The target is SWR1-complex protein 7 from Saccharomyces cerevisiae.

Target sequence: MDCPSNVVLLLLQLVLQRQQTLAHRDKSVDLQTLLKDPVIDNDVLVEFKTHKLVQLYGPQYCRDISLRGLKTMVTDIFANGIPKNAQSSGNDQPVTVVDLANYYYMQRINELQNTELPQLKEALLTRLEHMI

Starting antibody Fv, with VH and VL each numbered sequentially: VH: EVQLVQSGAEVKKPGSSVKVSCKASGGSISGFGISWVRQAPGQGLEWMGVISPFRGITDYAQKFQGRVTITADESTSTAYMELSSLRSEDTAVYYCARPLGHLNLFDFAYWGQGTLVTVSS VL: NFMLTQPHSVSESPGKTVTISCTRSSGSIDSEDVQWYQQRPGSAPTTVIYRDSKRPSGVPDRFSGSIDSSSNSASLTISGLKTEDEADYYCQSSDEIENYAVFGGGTKLTVL

A model of the two together, with the target as the first chain:
């Protein structure tokens, strides 16, 4: 469960894309139902594991993840949900892949703005100070 | 609530075939795998096979390979299991089962009421 | 394929606790989820545990499931036994890659 937020966001985007593809191929399947209870199949697994973000920024357990492991990761993300005041849909509505992706997108923006960019600026300034 | 309603009991002669239906009511089979499981009198549960969602790929237990055919008609929310070349040891109750959701294929949450198939001379 | 082995029968008094084991013959019990089904005579199975330890809505919390990796087994535990718990219990696991399911042989629970 310790995947970086950018890797989690990628996973949610790949899951969303897969549901859209499946609902387009089979018109008897309702997309809104899939967004609340998604299919996690081998196509999602392969696309996730081979993605450059996973290879560059993913911990080893994400790079070596099994189909069962990926299903568990998605299940845990759904179980954790999002804060009540961050939900845009009605009260007590099931969380969707879209809701989760939007939440992790905002989390990622916050991390970049409030932690990573300031840390990079400080590191660069420190290196410049050592160059006389 | 999702209910799986199966066709009625059948009496068959050895060498014939049987086709059991499983219709979803209060829900759909679209997007779900449907498994068939049988139980001979006084015996345990025995998985026979599955039809997978979306592509309709079937997988059968080796014991039944070549004798069982599982199909689905999403327009009527009905799955079918046909067992051919019947023998007396095929006398059993046949169940259909559907998983809880789309995540897993085999976490059965919904079971049909069962269909008794009796094979006798 | 793998096998799941259960004791043929177990018995215990009302109010007590019973544990039914389910041992996997090859491969790890941790590789796939384990389900547990209850079957009363003349009835279809009903699910009491799915995904190792989760209870469907309506199943009392005295039913619990667990995994023991060291013995390569799953367990169904029923506390506060009631006479209505007298039934056959099946464990089940699967292979979601090769697309097959495997049931244990079943355990007859008698409540004395």
């Amino acid at each position: 469960m310790d995947c970086p937020s950018n890797v989690v966001l990628l996973l949610l985007q790949l899951v969303l894309q897969r549901q859209q593809t499946l609902a387009h191929r089979d018109k008897s399947v309702d997309l809104q139902t899939l967004l609340k209870d998604p299919v996690i199949d081998n196509d999602v697994l392969v696309e996730f594991k081979t993605h450059k973000l996973v290879q560059l920024y993913g911990p080893q357990y994400c790079r070596d993840i099994s189909l069962r492991g990926l299903k568990t990761m998605v299940t845990d993300i759904f179980a954790n949900g999002i804060p009540k005041n961050a939900q845009s849909s009605g009260n007590d509505q099931p969380v969707t892949v879209v809701d989760l992706a939007n939440y992790y997108y905002m989390q990622r923006i916050n991390e970049l703005q409030n932690t990573e960019l300031p840390q990079l600026k400080e590191a660069l300034l420190t290196r410049l100070e050592h160059m006389i | 609530e999702v209910q799986l309603v199966q066709s009625g009991a059948e009496v068959k002669k050895p060498g014939s075939s049987v086709k059991v239906s499983c219709k979803a009511s209060g829900g759909s089979i679209s997007g779900f795998g449907i498994s068939w499981v049988r139980q001979a009198p006084g015996q345990g549960l025995e998985w026979m096979g599955v039809i997978s969602p979306f592509r309709g790929i079937t997988d059968y237990a080796q014991k039944f390979q070549g004798r069982v055919t599982i199909t689905a008609d999403e327009s009527t929310s009905t799955a079918y299991m046909e067992l051919s070349s019947l023998r007396s040891e095929d006398t059993a109750v046949y169940y259909c089962a559907r998983p809880l959701g789309h995540l897993n294929l085999f976490d059965f949450a919904y079971w049909g009421q069962g269909t008794l198939v009796t094979v006798s001379s | 394929n793998f096998m799941l082995t259960q004791p043929h029968s177990v018995s215990e008094s009302p109010g007590k606790t019973v544990t039914i084991s389910c041992t996997r013959s090859s491969g790890s019990i941790d590789s796939e989820d384990v389900q547990w089904y209850q079957q009363r005579p003349g009835s279809a199975p009903t699910t009491v545990i799915y995904r190792d330890s989760k209870r469907p809505s309506g199943v009392p919390d005295r039913f619990s499931g667990s995994i023991d990796s060291s013995s390569n087994s799953a367990s169904l535990t029923i506390s506060g036994l009631k006479t209505e718990d007298e039934a056959d219990y099946y464990c089940q696991s699967s292979d979601e890659i090769e697309n097959y399911a495997v049931f244990g042989g079943g355990t007859k629970l008698t409540v004395l």

Every structure and binding outcome here is computed, and none is measured.

## Candidate 1: VH 102

We begin in CDR-H3, with asparagine in place of VH His102. Predicted binding is slightly improved. The histidine rests against target Leu34, Asp37 and Val39 and makes a backbone hydrogen bond to Asp37. Asparagine gives up Leu34 but adds hydrogen bonding to that aspartate, which may just outweigh the lost packing. This becomes the running best.

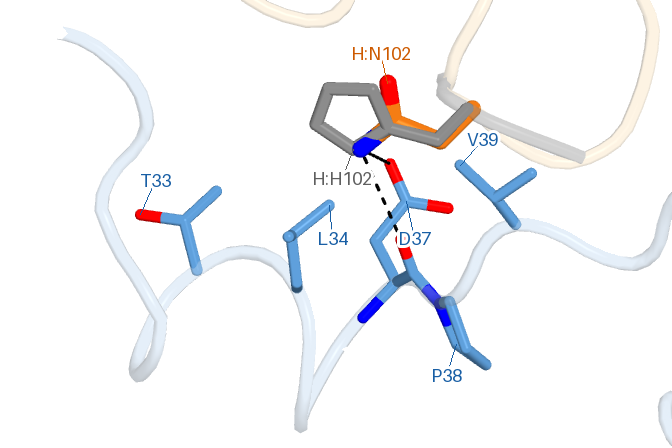
Asparagine (orange) in place of VH His102 (gray), with target residues including Leu34, Asp37 and Val39 in blue. These views use one predicted model apiece and draw its polar contacts as dashes; the description keeps to bonds found in a majority of the models.

## Candidate 2: VH 102

Now take arginine in place of VH Asn102. The modelled interaction gets weaker. Arginine forms a salt bridge with target Asp37, but asparagine's extra hydrogen bonding disappears, as does the bond from VH Asn104 to target Lys71. The charge pair apparently does not repay the cost of fitting a long side chain here, so we keep asparagine.

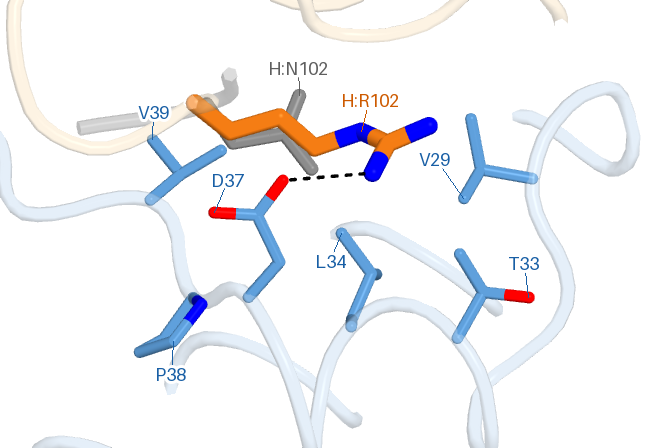
Arginine in place of VH Asn102, near target Leu34, Asp37 and Val39.

## Candidate 3: VH 101

Next door, we put lysine in place of VH Gly101. This candidate is expected to be a far weaker binder. Glycine only grazes target Asp37, and with lysine the complex cannot be placed reliably, so we have no new contacts to read. The loop may have trouble accommodating a long, charged side chain. Glycine stays.

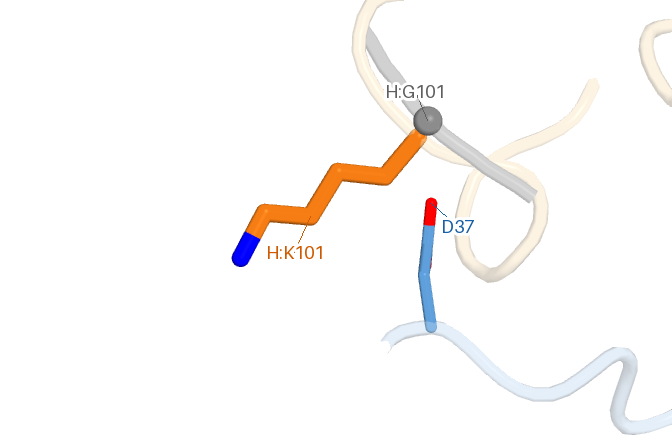
Lysine in place of VH Gly101, with target Asp37.

## Candidate 4: VH 99

With threonine in place of VH Pro99, predicted binding is reduced. Neither residue touches the target consistently. Elsewhere, VH Asn102 loses target Val39, while VH Phe54 gains a backbone hydrogen bond to target Asp26 and VH Leu103 reaches target Thr75. These mixed shifts do not explain the result. Proline, which we retain, may help hold CDR-H3 in shape.

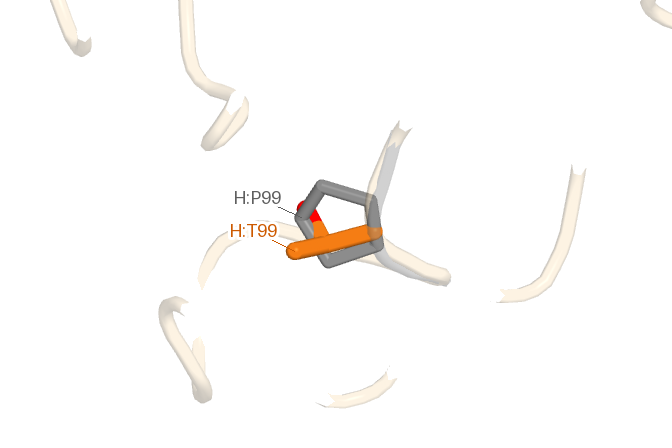
Threonine in place of VH Pro99, with no target residue near enough to show.

## Candidate 5: VH 54

Let's move to CDR-H2 and try tryptophan in place of VH Phe54. The result is far inferior by the score. Phenylalanine lies against a hydrophobic patch formed by target Leu22, Val29, Leu34 and Val39. It also touches target Asp26 and makes a backbone hydrogen bond to Arg25.

Tryptophan keeps the patch but loses Arg25 and Asp26, while neighbouring VH Arg55 shifts from target Val39 to Asp26. Perhaps the larger ring forces the loop to sit differently. The running best stands.

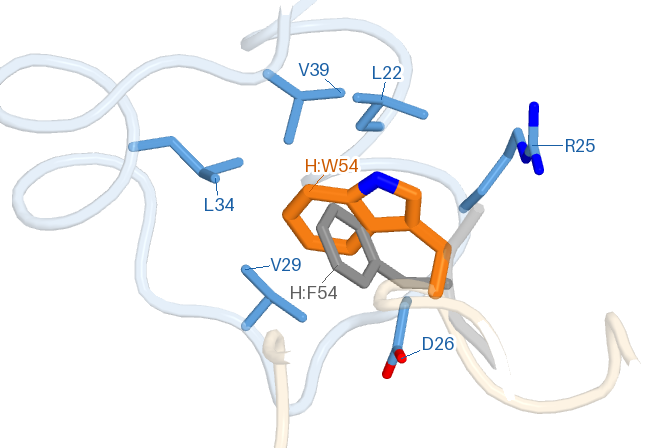
Tryptophan in place of VH Phe54, among target Leu22, Arg25, Asp26, Val29, Leu34 and Val39.

## Candidate 6: VH 53 and 54

Here we have lysine in place of VH Pro53 and leucine in place of VH Phe54. The modelled interaction gets stronger. Lysine, like proline, only brushes target Asp26. Leucine covers less of the target than phenylalanine but still meets Leu22, Val29 and Leu34.

A smaller hydrophobic side chain may fit more easily, or removing proline may let the backbone relax. We cannot separate these effects, and both replacements enter the running best.

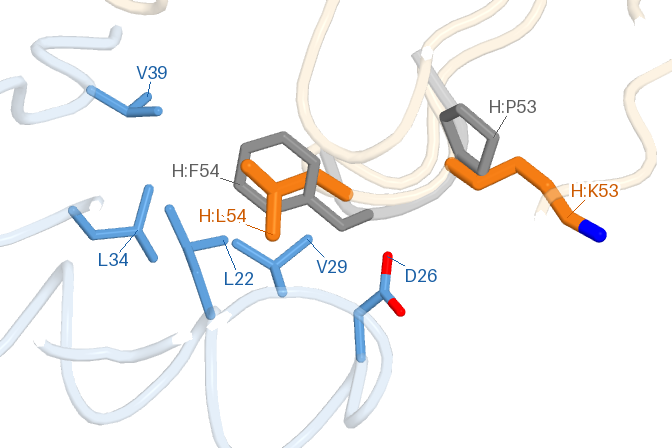
Lysine and leucine in place of VH Pro53 and Phe54, near target Leu22, Asp26, Val29 and Leu34.

## Candidate 7: VH 102

What about histidine in place of VH Asn102, restoring the starting residue? It is slightly superior by the score. Histidine gives up asparagine's additional hydrogen bond to the backbone of target Asp37, keeps its own backbone bond, and regains target Leu34.

Notice that the order from candidate 1 has reversed. These residues seem closely matched, with a preference that may depend on the altered CDR-H2. We carry histidine forward.

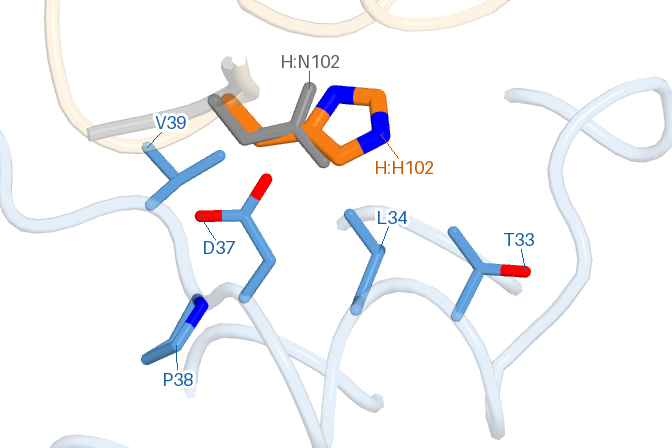
Histidine in place of VH Asn102, beside target Leu34, Asp37 and Val39.

## Candidate 8: VH 102 and VL 96

This candidate combines arginine in place of VH His102 with aspartate in place of VL Glu96, in CDR-L3. It is expected to be a weaker binder. Arginine trades packing against target Leu34 for a salt bridge to Asp37, while the shorter aspartate preserves the bridge to target Lys71. VH Ser30 also loses target Ser28, and VL Ile97 loses target Leu67. Candidate 2 makes arginine a suspect, though either replacement could contribute. Neither is kept.

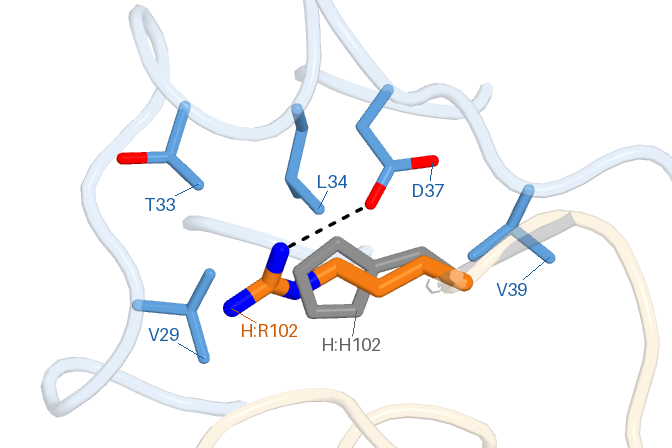
Arginine in place of VH His102, near target Leu34, Asp37 and Val39.

## Candidate 9: VH 101

Asparagine in place of VH Gly101 leaves predicted binding essentially unchanged. Both residues merely skim target Asp37. VH His102 gains a hydrogen bond to that aspartate, while VH Leu54 loses target Asp26 and VL Ile97 loses target Leu67. So glycine is not indispensable, and lysine's earlier trouble may reflect its length or charge. The running best keeps glycine.

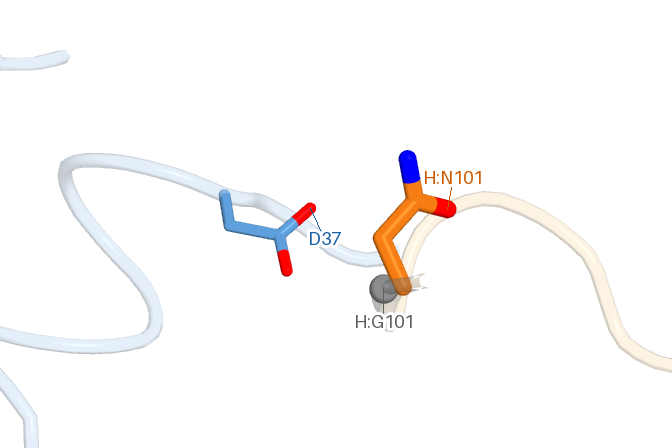
Asparagine in place of VH Gly101, next to target Asp37.

## Candidate 10: VH 102

Next comes lysine in place of VH His102, and the modelled interaction weakens. Lysine keeps histidine's contacts with target Leu34 and Asp37 and adds a salt bridge to the latter. Yet packing is lost between VH Ser30 and target Ser28, and between VL Ile97 and target Asn42. As with arginine, a flexible, charged side chain may cost more to immobilize and strip of water than the bridge returns. Histidine remains.

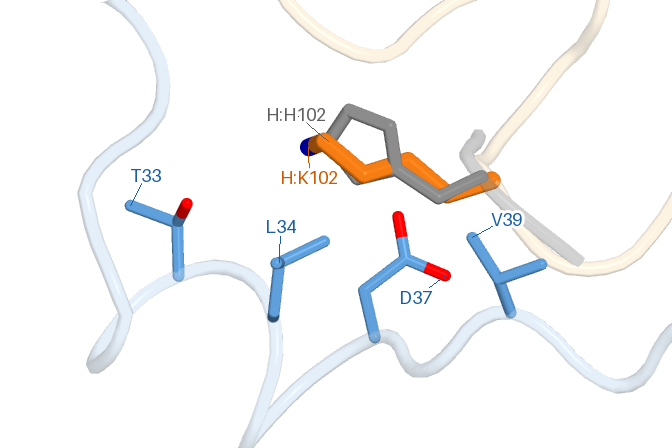
Lysine in place of VH His102, alongside target Leu34, Asp37 and Val39.

## Candidate 11: VH 53 and 102

Consider tyrosine in place of VH Lys53 together with asparagine in place of VH His102. The pair is inferior by the score. Tyrosine engages target Asp26 no more than lysine does. Asparagine adds a hydrogen bond to the backbone of target Asp37 and reaches Val39, but leaves Leu34. VH Leu54 also loses target Leu34, along with Asp26. Uncovering that hydrophobic leucine may matter, but we cannot blame either replacement alone. We drop both.

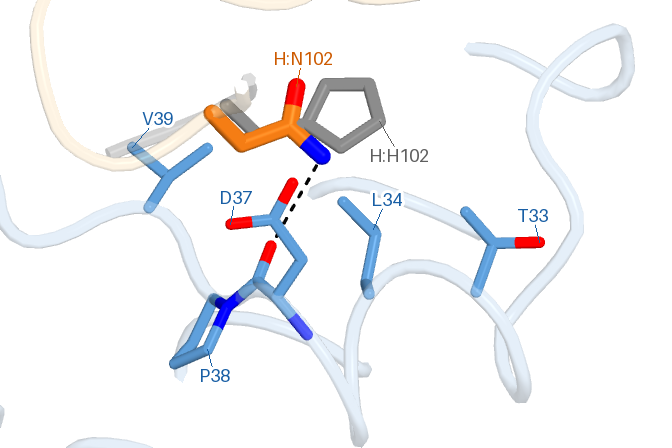
Asparagine in place of VH His102, with target Leu34, Asp37 and Val39.

## Candidate 12: VH 31 and VL 97

Now we put tryptophan in place of VH Gly31, in CDR-H1, and methionine in place of VL Ile97, in CDR-L3. Predicted binding is reduced. Where glycine hardly reaches target Val29, tryptophan spreads across Ser28, Val29 and Asp30. Methionine keeps target Asn42 and Leu67 and adds Leu45.

Meanwhile, VH Ser30 loses its hold on target Ser28, and VH Leu54 loses target Leu22. The new contacts may come at the expense of existing ones, and neither replacement goes forward.

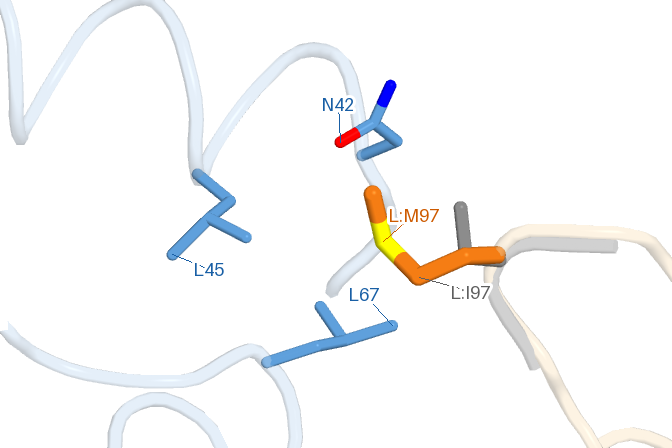
Methionine in place of VL Ile97, near target Asn42, Leu45 and Leu67.

## Candidate 13: VL 97

With serine in place of VL Ile97, we expect a slightly weaker binder. Isoleucine leans against target Asn42 and Leu67, whereas serine offers only a backbone hydrogen bond to Asn42. That suggests a modest benefit from nonpolar packing here, and isoleucine stays.

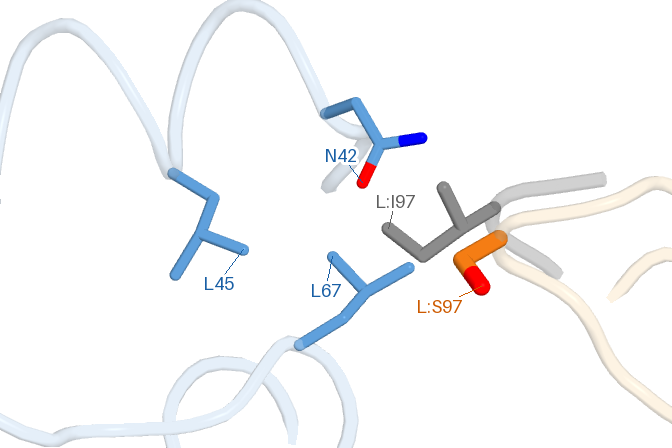
Serine in place of VL Ile97, beside target Asn42, Leu45 and Leu67.

## Candidate 14: VH 54

Back in CDR-H2, asparagine in place of VH Leu54 comes out about level by the score. It loses target Leu22 and Leu34, keeps Asp26 and Val29, and moves the backbone hydrogen bond from Asp26 to Arg25. New packing by VH Ser30 against target Val29 and by VH Leu103 against target Thr75 may compensate. Modest size may therefore matter more here than hydrophobicity. We stay with leucine.

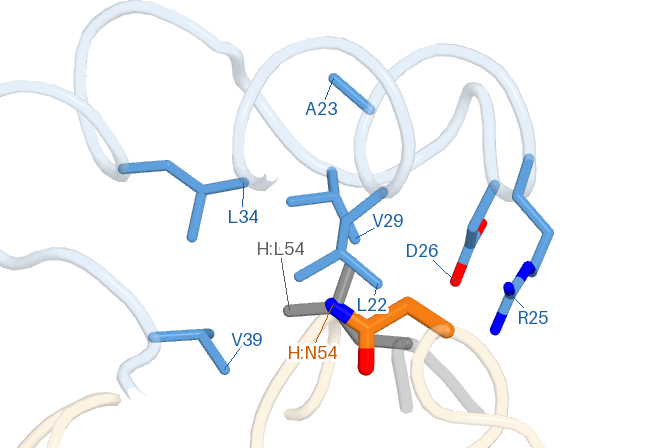
Asparagine in place of VH Leu54, among target Leu22, Arg25, Asp26, Val29 and Leu34.

## Candidate 15: VH 53 and 104

Take arginine in place of VH Lys53 with threonine in place of VH Asn104. The modelled interaction gets weaker. Position 53 still scarcely meets target Asp26. Threonine touches target Lys71 but lacks asparagine's hydrogen bond to it, and VH Ser30 loses its bond to target Ser28. These losses may outweigh a new salt bridge from VL Glu32 to target Lys71, though each replacement's share is unknown. The running best holds.

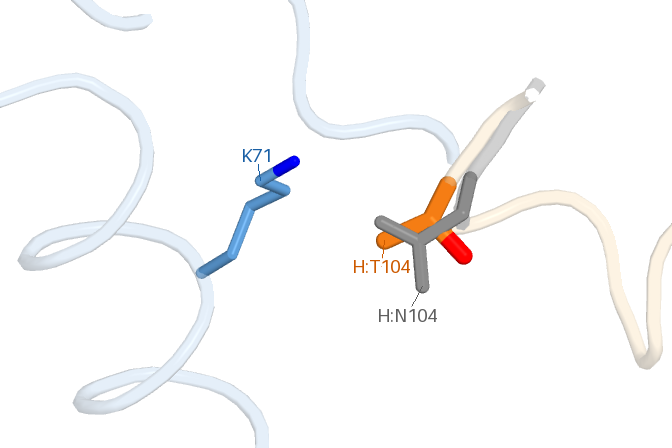
Threonine in place of VH Asn104, next to target Lys71.

## What the predictions favor

The overall best is candidate 7: VH: EVQLVQSGAEVKKPGSSVKVSCKASGGSISGFGISWVRQAPGQGLEWMGVISKLRGITDYAQKFQGRVTITADESTSTAYMELSSLRSEDTAVYYCARPLGHLNLFDFAYWGQGTLVTVSS VL: NFMLTQPHSVSESPGKTVTISCTRSSGSIDSEDVQWYQQRPGSAPTTVIYRDSKRPSGVPDRFSGSIDSSSNSASLTISGLKTEDEADYYCQSSDEIENYAVFGGGTKLTVL

It is expected to be a far stronger binder than the start, and its interface is predicted with confidence. Because VH 102 returns to histidine, the only net replacements are lysine in place of VH Pro53 and leucine in place of VH Phe54.

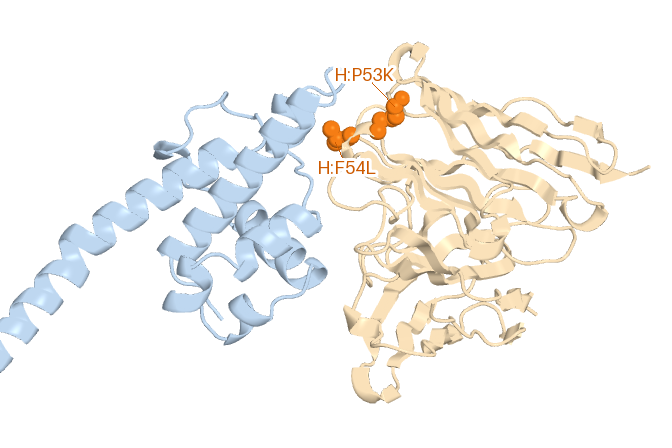
The final complex, with the target pale blue, the binder pale orange and side chains that differ from the start as orange spheres.

So what does this target want? At its Leu22, Val29 and Leu34 patch, the predictions favor a medium-sized residue at VH 54, leucine or about equally asparagine, alongside VH Lys53. At VH 102 they favor histidine or asparagine, with a backbone hydrogen bond to target Asp37. They also prefer proline at VH 99 and, mildly, isoleucine over serine at VL 97.

The target's basic residues meet acidic and polar partners. Target Arg68 forms salt bridges with VL Asp33 and Asp52 and a backbone hydrogen bond with VL Asp30. Target Lys71 pairs with VL Glu96 and hydrogen bonds to VH Asn104, while VH Leu103 lies against it and target Ile40. None of these binder positions is varied alone, so their importance is inferred from the modelled contacts.

The predictions disfavor tryptophan at VH 54, lysine at VH 101, and lysine or arginine at VH 102, even though target Asp37 offers a salt bridge there. Overall, they favor side chains that fit without disturbing the rest of the interface.